Client: What stands out on this target is a phenylalanine on an exposed loop, with arginines on both sides of it. The target is annotated as excinuclease ABC subunit A, from the Erythrobacter/Porphyrobacter group, and this may be one domain of it. I have two sequences.
Target: MRSTSLVGLCVLALASCGQAPEGLAEDSARNNKDGAVSVTTASLSATRSNPPEDQYIECVNAKPNGTTTRHFFIIYGGALKSYSSFRNYARDLCDPGQPDCAMGWQGDKIGSYSKNGNGVINQLLVDLDSMTMERAVTTAARGVEISQATCTASPLPEGIIID
Starting binder, 83 residues: DAALRRALAQLMPLAREAGALRRQLRENPDLSPAERRRIEEQIRRIKRASYDNFDVVDEYLQENPGARPALRGYEPIFRRNLN

Predicted complex (target, then binder):
């Protein structure tokens, strides 16, 4: 059974769980314009017109191999910064003028794009209404690898240094 | 872990260099605005050079949260000099 989990999960009728033998999952991913793969340096704005209050965002991602990854951000003055809990420190993700790096807003969502010297692309997009994050990592060896995370918001950490 | 040890070994000289430059600013209040800007720019370059190694440390701690107490001696040094 090629989609054995899907057959056990989904009726073949039109009311199936949105999973299909071959085309529907791919069509859903292709049609999701707000997914992490849509994030580019050009699609992100450094600020937005009605920014949320200053806050700390933590997103927790469970990989299929049982490990977890955590991603930390802060919103400060309507701008997005990367946060390090080890240093209690927030910084811009990108160096000034860095061409393959951006962190900002895609509409009302938080996003980032980076491409390193080995050609590895990291993209993420956080939906603040659902408090979920999608992350996409693209490598030559493995192609595009997509993962999901859940997020929480809280006040800025006490004693934080913001660069 | 060899990657963690390498990252810490690379971070310590950067922290010492940034600390020395911060001490220069503190101990020489009559520096010209141009000299002060040059030293501040050098500190910023050192901080940027530290980012990849801090990403290694942060990723290690995300995967190994029980290791944080072993890094406790490094925390104040890095926060004081590289934040």
């Amino acid at each position: 059974m090629r989609s054995t989990s899907l057959v056990g999960l989904c009726v073949l009728a039109l009311a199936s769980c949105g999973q299909a033998p071959e085309g529907l999952a791919e069509d859903s991913a292709r049609n999701n314009k707000d997914g992490a793969v849509s994030v580019t340096t050009a699609s992100l704005s450094a600020t937005r017109s009605n920014p949320p209050e200053d806050q700390y965002i933590e997103c927790v991602n469970a990989k299929p191999n049982g490990t977890t990854t955590r991603h930390f951000f802060i919103i400060y003055g309507g701008a997005l910064k990367s946060y390090s809990s080890f240093r209690n420190y927030a910084r811009d993700l990108c160096d000034p003028g860095q061409p393959d790096c951006a962190m900002g807003w895609q509409g009302d969502k938080i996003g980032s794009y980076s491409k390193n010297g080995n050609g590895v692309i990291n993209q993420l997009l956080v939906d603040l209404d659902s408090m979920t994050m999608e992350r996409a990592v693209t490598t030559a060896a493995r192609g595009v690898e997509i993962s999901q995370a859940t997020c929480t918001a809280s006040p800025l950490p006490e004693g934080i240094i913001i660069d | 872990d060899a990657a963690l040890r390498r990252a810490l070994a690379q971070l310590m000289p950067l922290a010492r260099e940034a600390g020395a430059l911060r001490r220069q600013l503190r101990e020489n209040p009559d520096l010209s605005p141009a000299e002060r800007r040059r030293i501040e720019e050098q500190i910023r370059r050192i901080k940027r050079a530290s980012y990849d190694n801090f990403d290694v440390v942060d990723e290690y701690l995300q995967e190994n949260p029980g290791a944080r107490p072993a890094l406790r001696g490094y925390e104040p040094i890095f926060r004081r000099n590289l934040n």
How does the binder meet that phenylalanine?

Consultant: It is the target's F86, and the binder holds it between helix 2 and helix 3. V57, L61, L71 and F78 of the binder lie against it. Around it, the binder's D58 hydrogen-bonds to the target's S84, Q62 touches R70, and R79 and N83 hold R87. Structures and binding effects alike are computed here, not measured, so read each one as a prediction.

Client: The first candidate makes one replacement in helix 2, E59→Q, an acid for its neutral amide. What happens?

Consultant: Predicted affinity is essentially unchanged, and the starting design stays the reference. The binder's E59 has no lasting contact with the target, and Q59 only grazes T68, T69 and R70. Nearby, D58 picks up hydrogen bonds to S85. With so little resting on position 59 in this pose, a small effect is unsurprising.

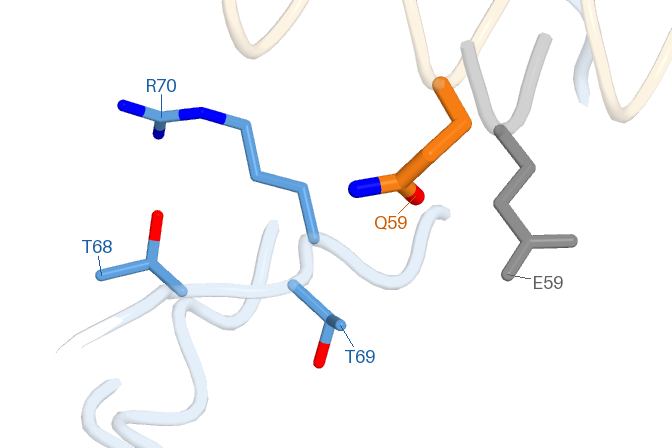
E59→Q in close-up, with the old side chain gray, the new one orange and the target's T68, T69 and R70 blue. Each close-up shows one of several predicted models, with close polar atoms joined by dashes; the text counts only contacts that most of the models share.

Client: Next come two replacements together: D58→F in helix 2 and Y74→M in helix 3. Does the pair help?

Consultant: No, predicted affinity is far lower, and the reference stays. In the reference, D58 hydrogen-bonds to the target's S84, while Y74 makes only slight contact with F86. With both replaced, the model no longer settles on a binding pose. A likely factor is that phenylalanine cannot replace the acid's hydrogen bond, though the two changes are not separated.

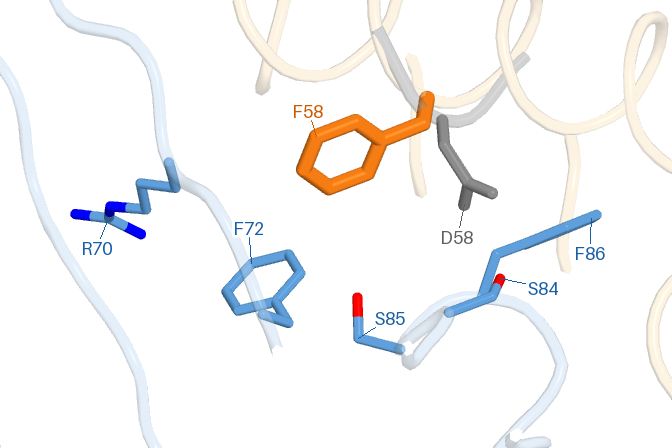
D58→F, with the variant laid onto the earlier design's pose, near the target's R70, F72, S84, S85 and F86.

Client: The next candidate carries four: R22→K in helix 1, L61→W and Q62→R in helix 2, and N83→I in the loop after helix 3. How does it fare?

Consultant: Predicted affinity is higher, and all four replacements carry forward into a new reference. W61 covers the target's S85 as well as F86. R62 forms a salt bridge with E58 and lies along R70 and F72, despite the like charge of R70. I83 gives up N83's hydrogen bonds to R87 but still rests on R87 and Y89. K22, like R22, has no lasting contact with the target.

The whole pose also shifts. The binder loses salt bridges from K47 to D163 and from D55 to R91, while E63 now reaches R70 and D58 bonds to S85. The gain plausibly comes from more greasy and charged contact around F86 and E58, but no single replacement can be credited.

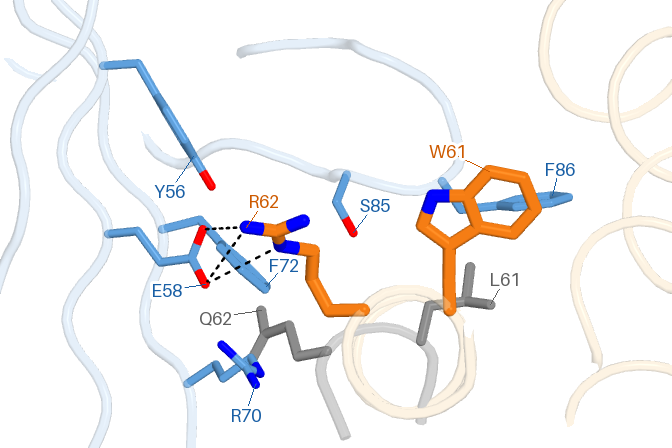
L61→W and Q62→R, with the old binder laid onto the new pose, near the target's Y56, E58, R70, F72, S85 and F86.

Client: Back to position 59, now in the shifted pose: E59→D keeps the negative charge on a shorter side chain. Is that tolerated?

Consultant: It is expected to reduce affinity severely, so the reference stays. In the new pose E59 rests on the target's T69 and hydrogen-bonds to the backbone of R70. D59 has no lasting contact. The charge is the same, so the shorter reach is the likely problem. Other contacts go too, including R62's salt bridge with E58.

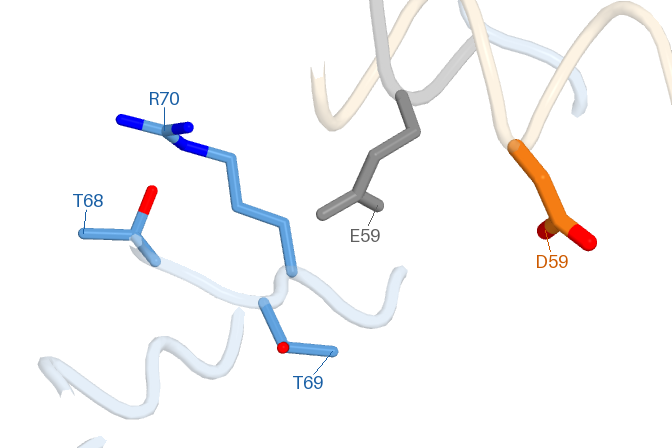
E59→D in close-up, with the target's T68, T69 and R70.

Client: And a candidate with E59→R, reversing the charge, plus I83→F, a larger greasy side chain in the loop?

Consultant: Predicted affinity falls a long way, and the reference is kept. R59 loses E59's contacts with T69 and the backbone of R70. F83 still touches the target's R87 but no longer Y89. Placing a positive charge near the target's R70 is a plausible fault, but the pair leaves the blame undivided.

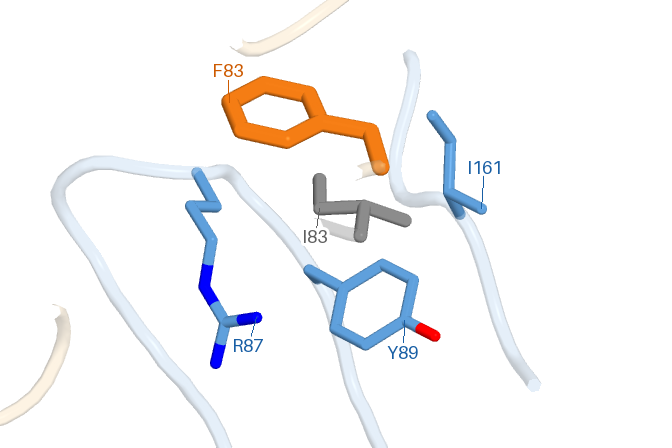
I83→F in close-up, with the target's R87, Y89 and I161.

Client: Now four at once: E59→D and E63→G in helix 2, Y74→R and E75→W in helix 3. What is the result?

Consultant: Affinity is predicted to be much lower, and the reference does not change. The model finds no dependable pose. In the reference, E59 and E63 both hold the target's strand at T68 to R70, and E75 lies against F86. Glycine has no side chain to hold anything, which probably hurts at 63. E59→D is already costly alone, and the shares of the other three remain unknown.

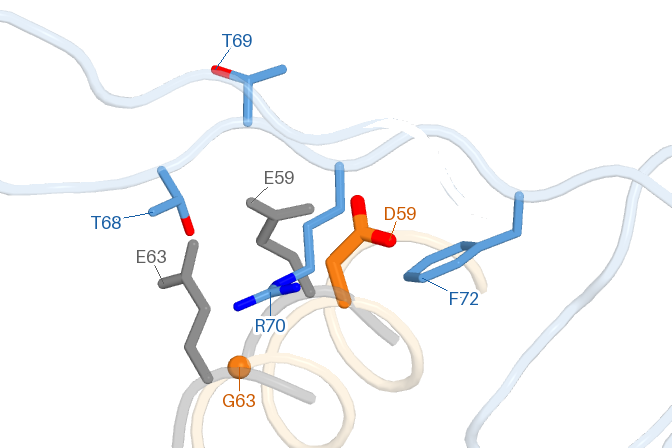
E59→D and E63→G, with the variant laid onto the earlier design's pose, near the target's T68, T69, R70 and F72.

Client: A single replacement next, in helix 2: F54→L, which swaps an aromatic ring for a smaller greasy side chain.

Consultant: That is expected to reduce affinity sharply, and the reference holds. Oddly, L54 still rests on the target's R87, just as F54 does. The visible losses are elsewhere: R48's salt bridge with D95 and D58's hydrogen bonds to S85. Losing the ring may loosen the fit, but the contacts at 54 itself do not explain so large a drop.

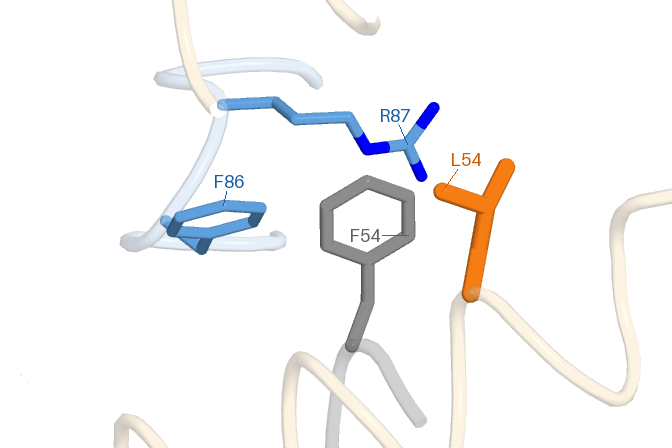
F54→L in close-up, with the target's F86 and R87.

Client: What about D58→Y in helix 2 together with L82→D near the end of helix 3?

Consultant: This pair also has far lower predicted affinity, leaving the reference as it is. In the reference, D58's side chain hydrogen-bonds to S84 and to the backbone of S85 and F86, and its own backbone bonds to S85. L82 contributes a hydrogen bond from its backbone to R87. With both replaced, no trustworthy pose emerges. Tyrosine is bulky and lacks the acid's charge, a likely handicap at 58, but L82→D may matter too.

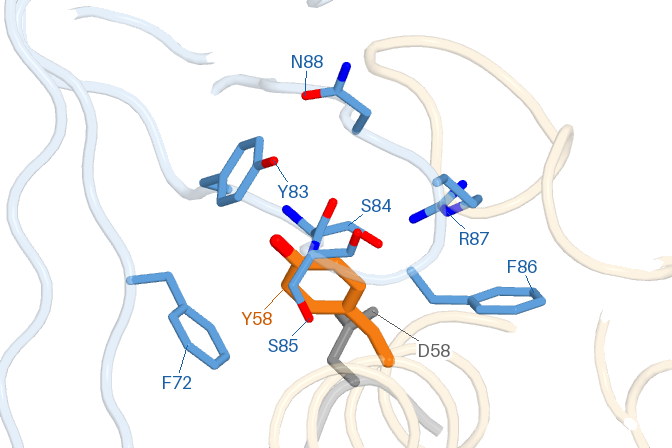
D58→Y, with the variant laid onto the earlier design's pose, near the target's F72, Y83, S84, S85, F86, R87 and N88.

Client: Then E59→G in helix 2 with F78→L in helix 3?

Consultant: Predicted affinity drops heavily, and the reference stays in place. G59 has no side chain with which to keep E59's contacts with T69 and R70. L78 still lies against the target's F86, as F78 does. The lost contact at 59 is the clearer clue, though trading a ring for leucine could contribute.

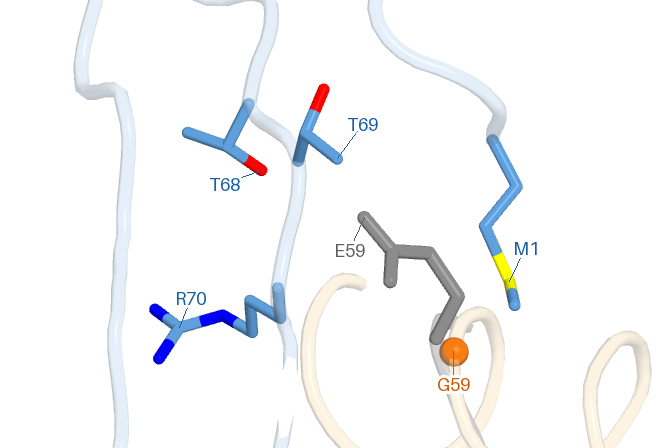
E59→G in close-up, with the target's M1, T68, T69 and R70.

Client: E59→Q comes up again, alone, this time on the shifted reference. Same answer as before?

Consultant: No: predicted affinity is higher this time, and Q59 joins the reference. It keeps the hydrogen bond to the backbone of the target's R70 and lies against R70 itself, giving up the contact with T69. Glutamine matches glutamate closely in length, so it can keep the reach that aspartate lacks. In the starting pose the same side chain only grazed this strand.

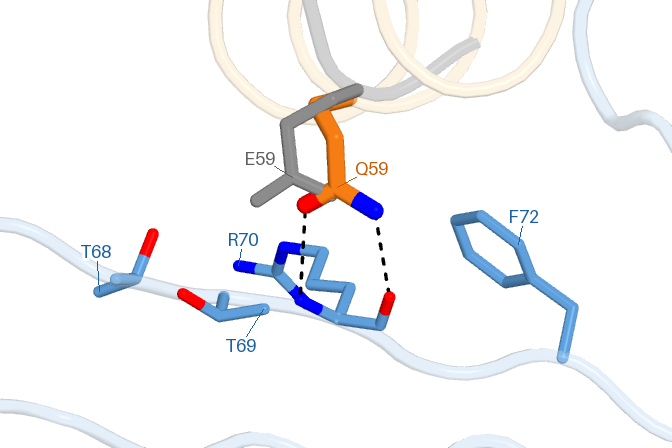
E59→Q in close-up on the later reference, with the target's T68, T69, R70 and F72.

Client: Next is I83→A, trimming the greasy side chain in the loop.

Consultant: Predicted affinity is lower, plainly but not drastically, so I83 remains in the reference. A83 still meets the target's Y89 but no longer reaches R87, and the binder's R79 also stops lying against R87. The simplest reading is that alanine is too small to cover both target residues.

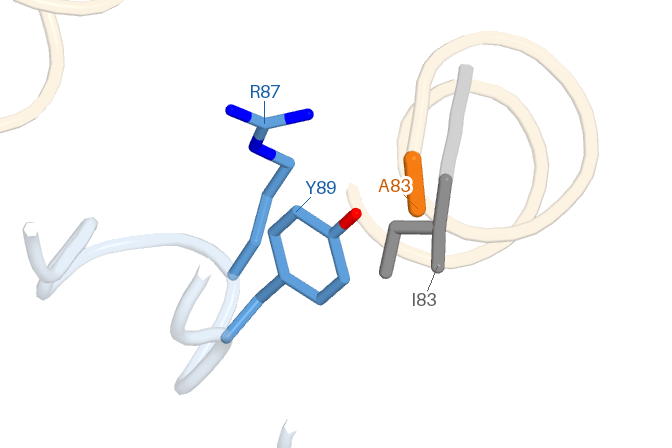
I83→A in close-up, with the target's R87 and Y89.

Client: And R62→Q with I83→N, which puts back the starting side chains at both positions?

Consultant: Predicted affinity barely moves, and the reference is retained. Q62 replaces the salt bridge to the target's E58 with a hydrogen bond and still lies along R70 and F72. N83 hydrogen-bonds to R87 and touches Y89. Polar contacts seem to stand in for what is lost, although two opposing effects could also cancel.

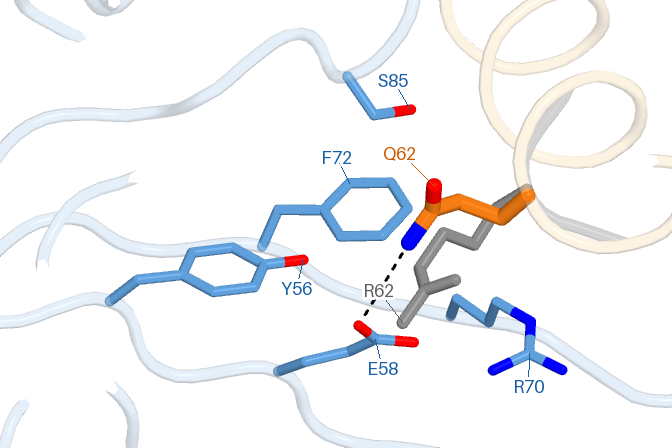
R62→Q in close-up, with the target's Y56, E58, R70, F72 and S85.

Client: V57→I is a small one: one extra carbon on a greasy side chain in helix 2.

Consultant: It makes no real difference to predicted affinity, and V57 stays in the reference. Both side chains lie against the target's F86. They are so alike in size and polarity that a near-tie makes sense.

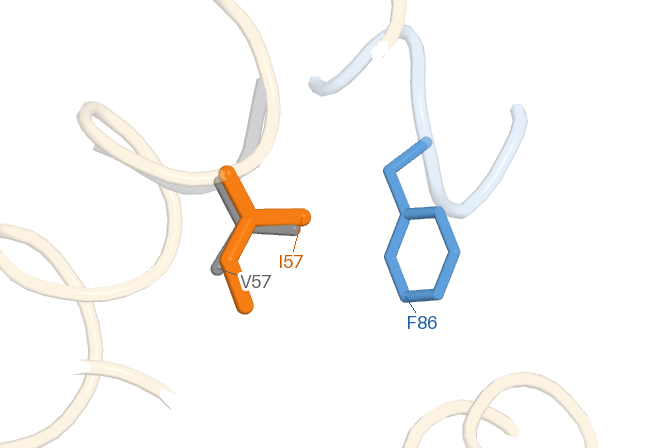
V57→I in close-up, with the target's F86.

Client: Now two acids become amides: E63→Q in helix 2 and E75→Q in helix 3.

Consultant: The pair is expected to enhance affinity, and both replacements enter the reference. Q63 gives up E63's salt bridge with the target's R70 but hydrogen-bonds to R70 and rests on T68. Q75 still lies against F86 and adds a hydrogen bond to its backbone. That added bond may help, but the two changes come together, and the lost salt bridge would by itself suggest a cost.

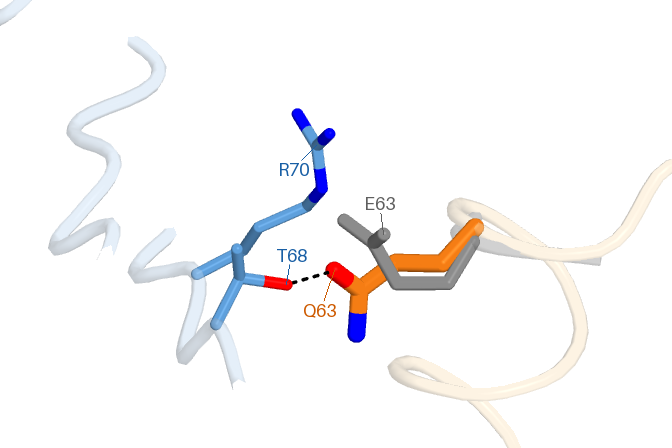
E63→Q in close-up, with the target's T68 and R70.

Client: The next candidate has four: F54→N and V57→G in helix 2, F78→Y and R79→K in helix 3.

Consultant: Predicted affinity is far lower, and none of the four is kept. In the reference, F54, V57 and F78 surround the target's F86, while R79 hydrogen-bonds to the backbone of R87. The variant yields no reliable pose. Asparagine and glycine remove greasy surface beside F86, a probable cause, but the four effects cannot be told apart.

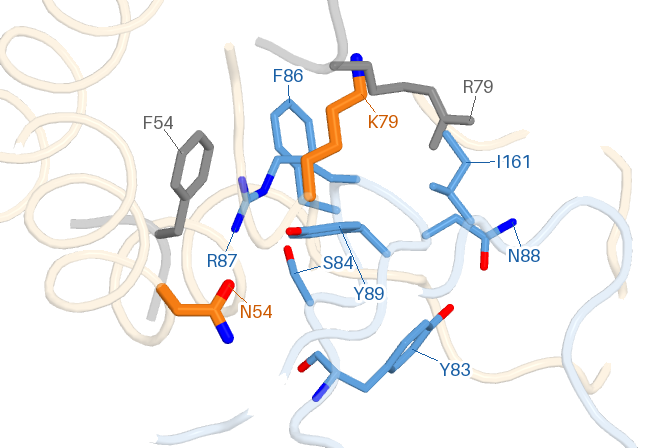
F54→N and R79→K, with the variant laid onto the earlier design's pose, near the target's Y83, S84, F86, R87, N88, Y89 and I161.

Client: F78→Y appears again, now with R79→I. Does this smaller set survive?

Consultant: It does not: affinity is predicted to fall steeply, and the reference stands. Again the model gives no firm pose. Isoleucine cannot form R79's hydrogen bond to the backbone of the target's R87, which is a likely loss. Tyrosine also brings a polar group to F78's place against F86, and its share is unresolved.

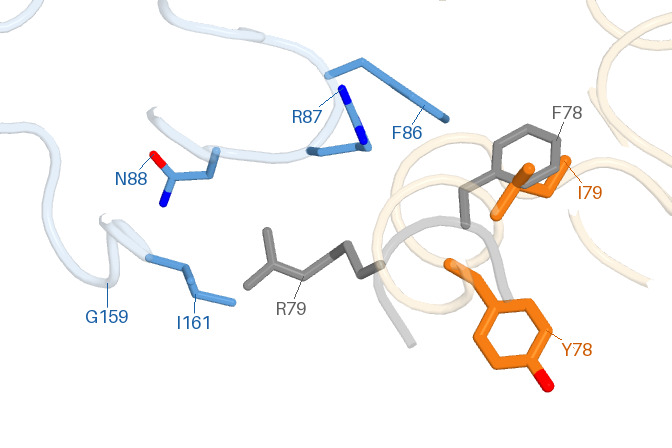
F78→Y and R79→I, with the variant laid onto the earlier design's pose, near the target's F86, R87, N88, G159 and I161.

Client: One more pair in helix 2: Y51→Q and V57→W.

Consultant: Predicted affinity is much lower once more, and the reference is unchanged. Y51 rests on the target's R91 and V57 on F86, but the variant has no convincing pose. Glutamine lacks the ring that covers R91, and tryptophan is far bulkier than valine. Either could be to blame.

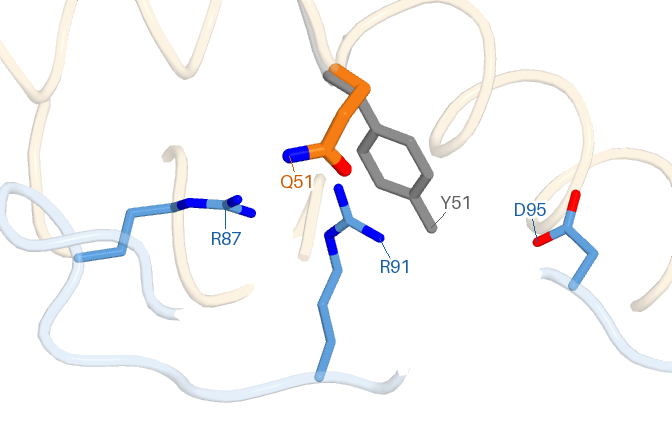
Y51→Q, with the variant laid onto the earlier design's pose, near the target's R87, R91 and D95.

Client: Which design ends up best?

Consultant: The reference that took in Q63 and Q75. It differs from the start by R22→K, E59→Q, L61→W, Q62→R, E63→Q, E75→Q and N83→I, and its predicted affinity is far higher than the starting design's.
Final design: DAALRRALAQLMPLAREAGALKRQLRENPDLSPAERRRIEEQIRRIKRASYDNFDVVDQYWRQNPGARPALRGYQPIFRRNLI

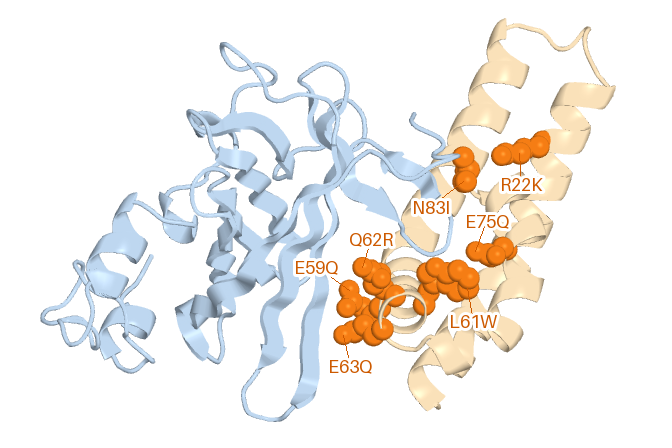
The whole final complex, with the target pale blue, the binder pale orange and the side chains that differ from the start shown as orange spheres.

Client: So what does this target want from a binder?

Consultant: First, the predictions favor a greasy, largely aromatic pocket around the target's F86. F54 is the best-supported part, since leucine alone is costly there. Valine or isoleucine serves at 57. W61 arrives in a favorable group, and F78 is best kept, though its replacements were only tried in company.

Second, they favor side chains of the right length and polarity along the strand at T68 to R70. At 59, glutamine suits the shifted pose; aspartate alone is costly, and arginine and glycine fail in combinations. Q63 fits, with its credit shared with Q75. At 62, arginine or glutamine appears workable.

Third, they favor keeping D58 for S84 and S85, and R79 for the backbone of R87, though every test of either came with another change. At 83, isoleucine covers R87 and Y89 better than alanine, and asparagine is passable alongside Q62. Y51 against R91 is also worth keeping, with the same doubt.

What to avoid is shortening position 59, shrinking F54, or disturbing several residues around F86 at once.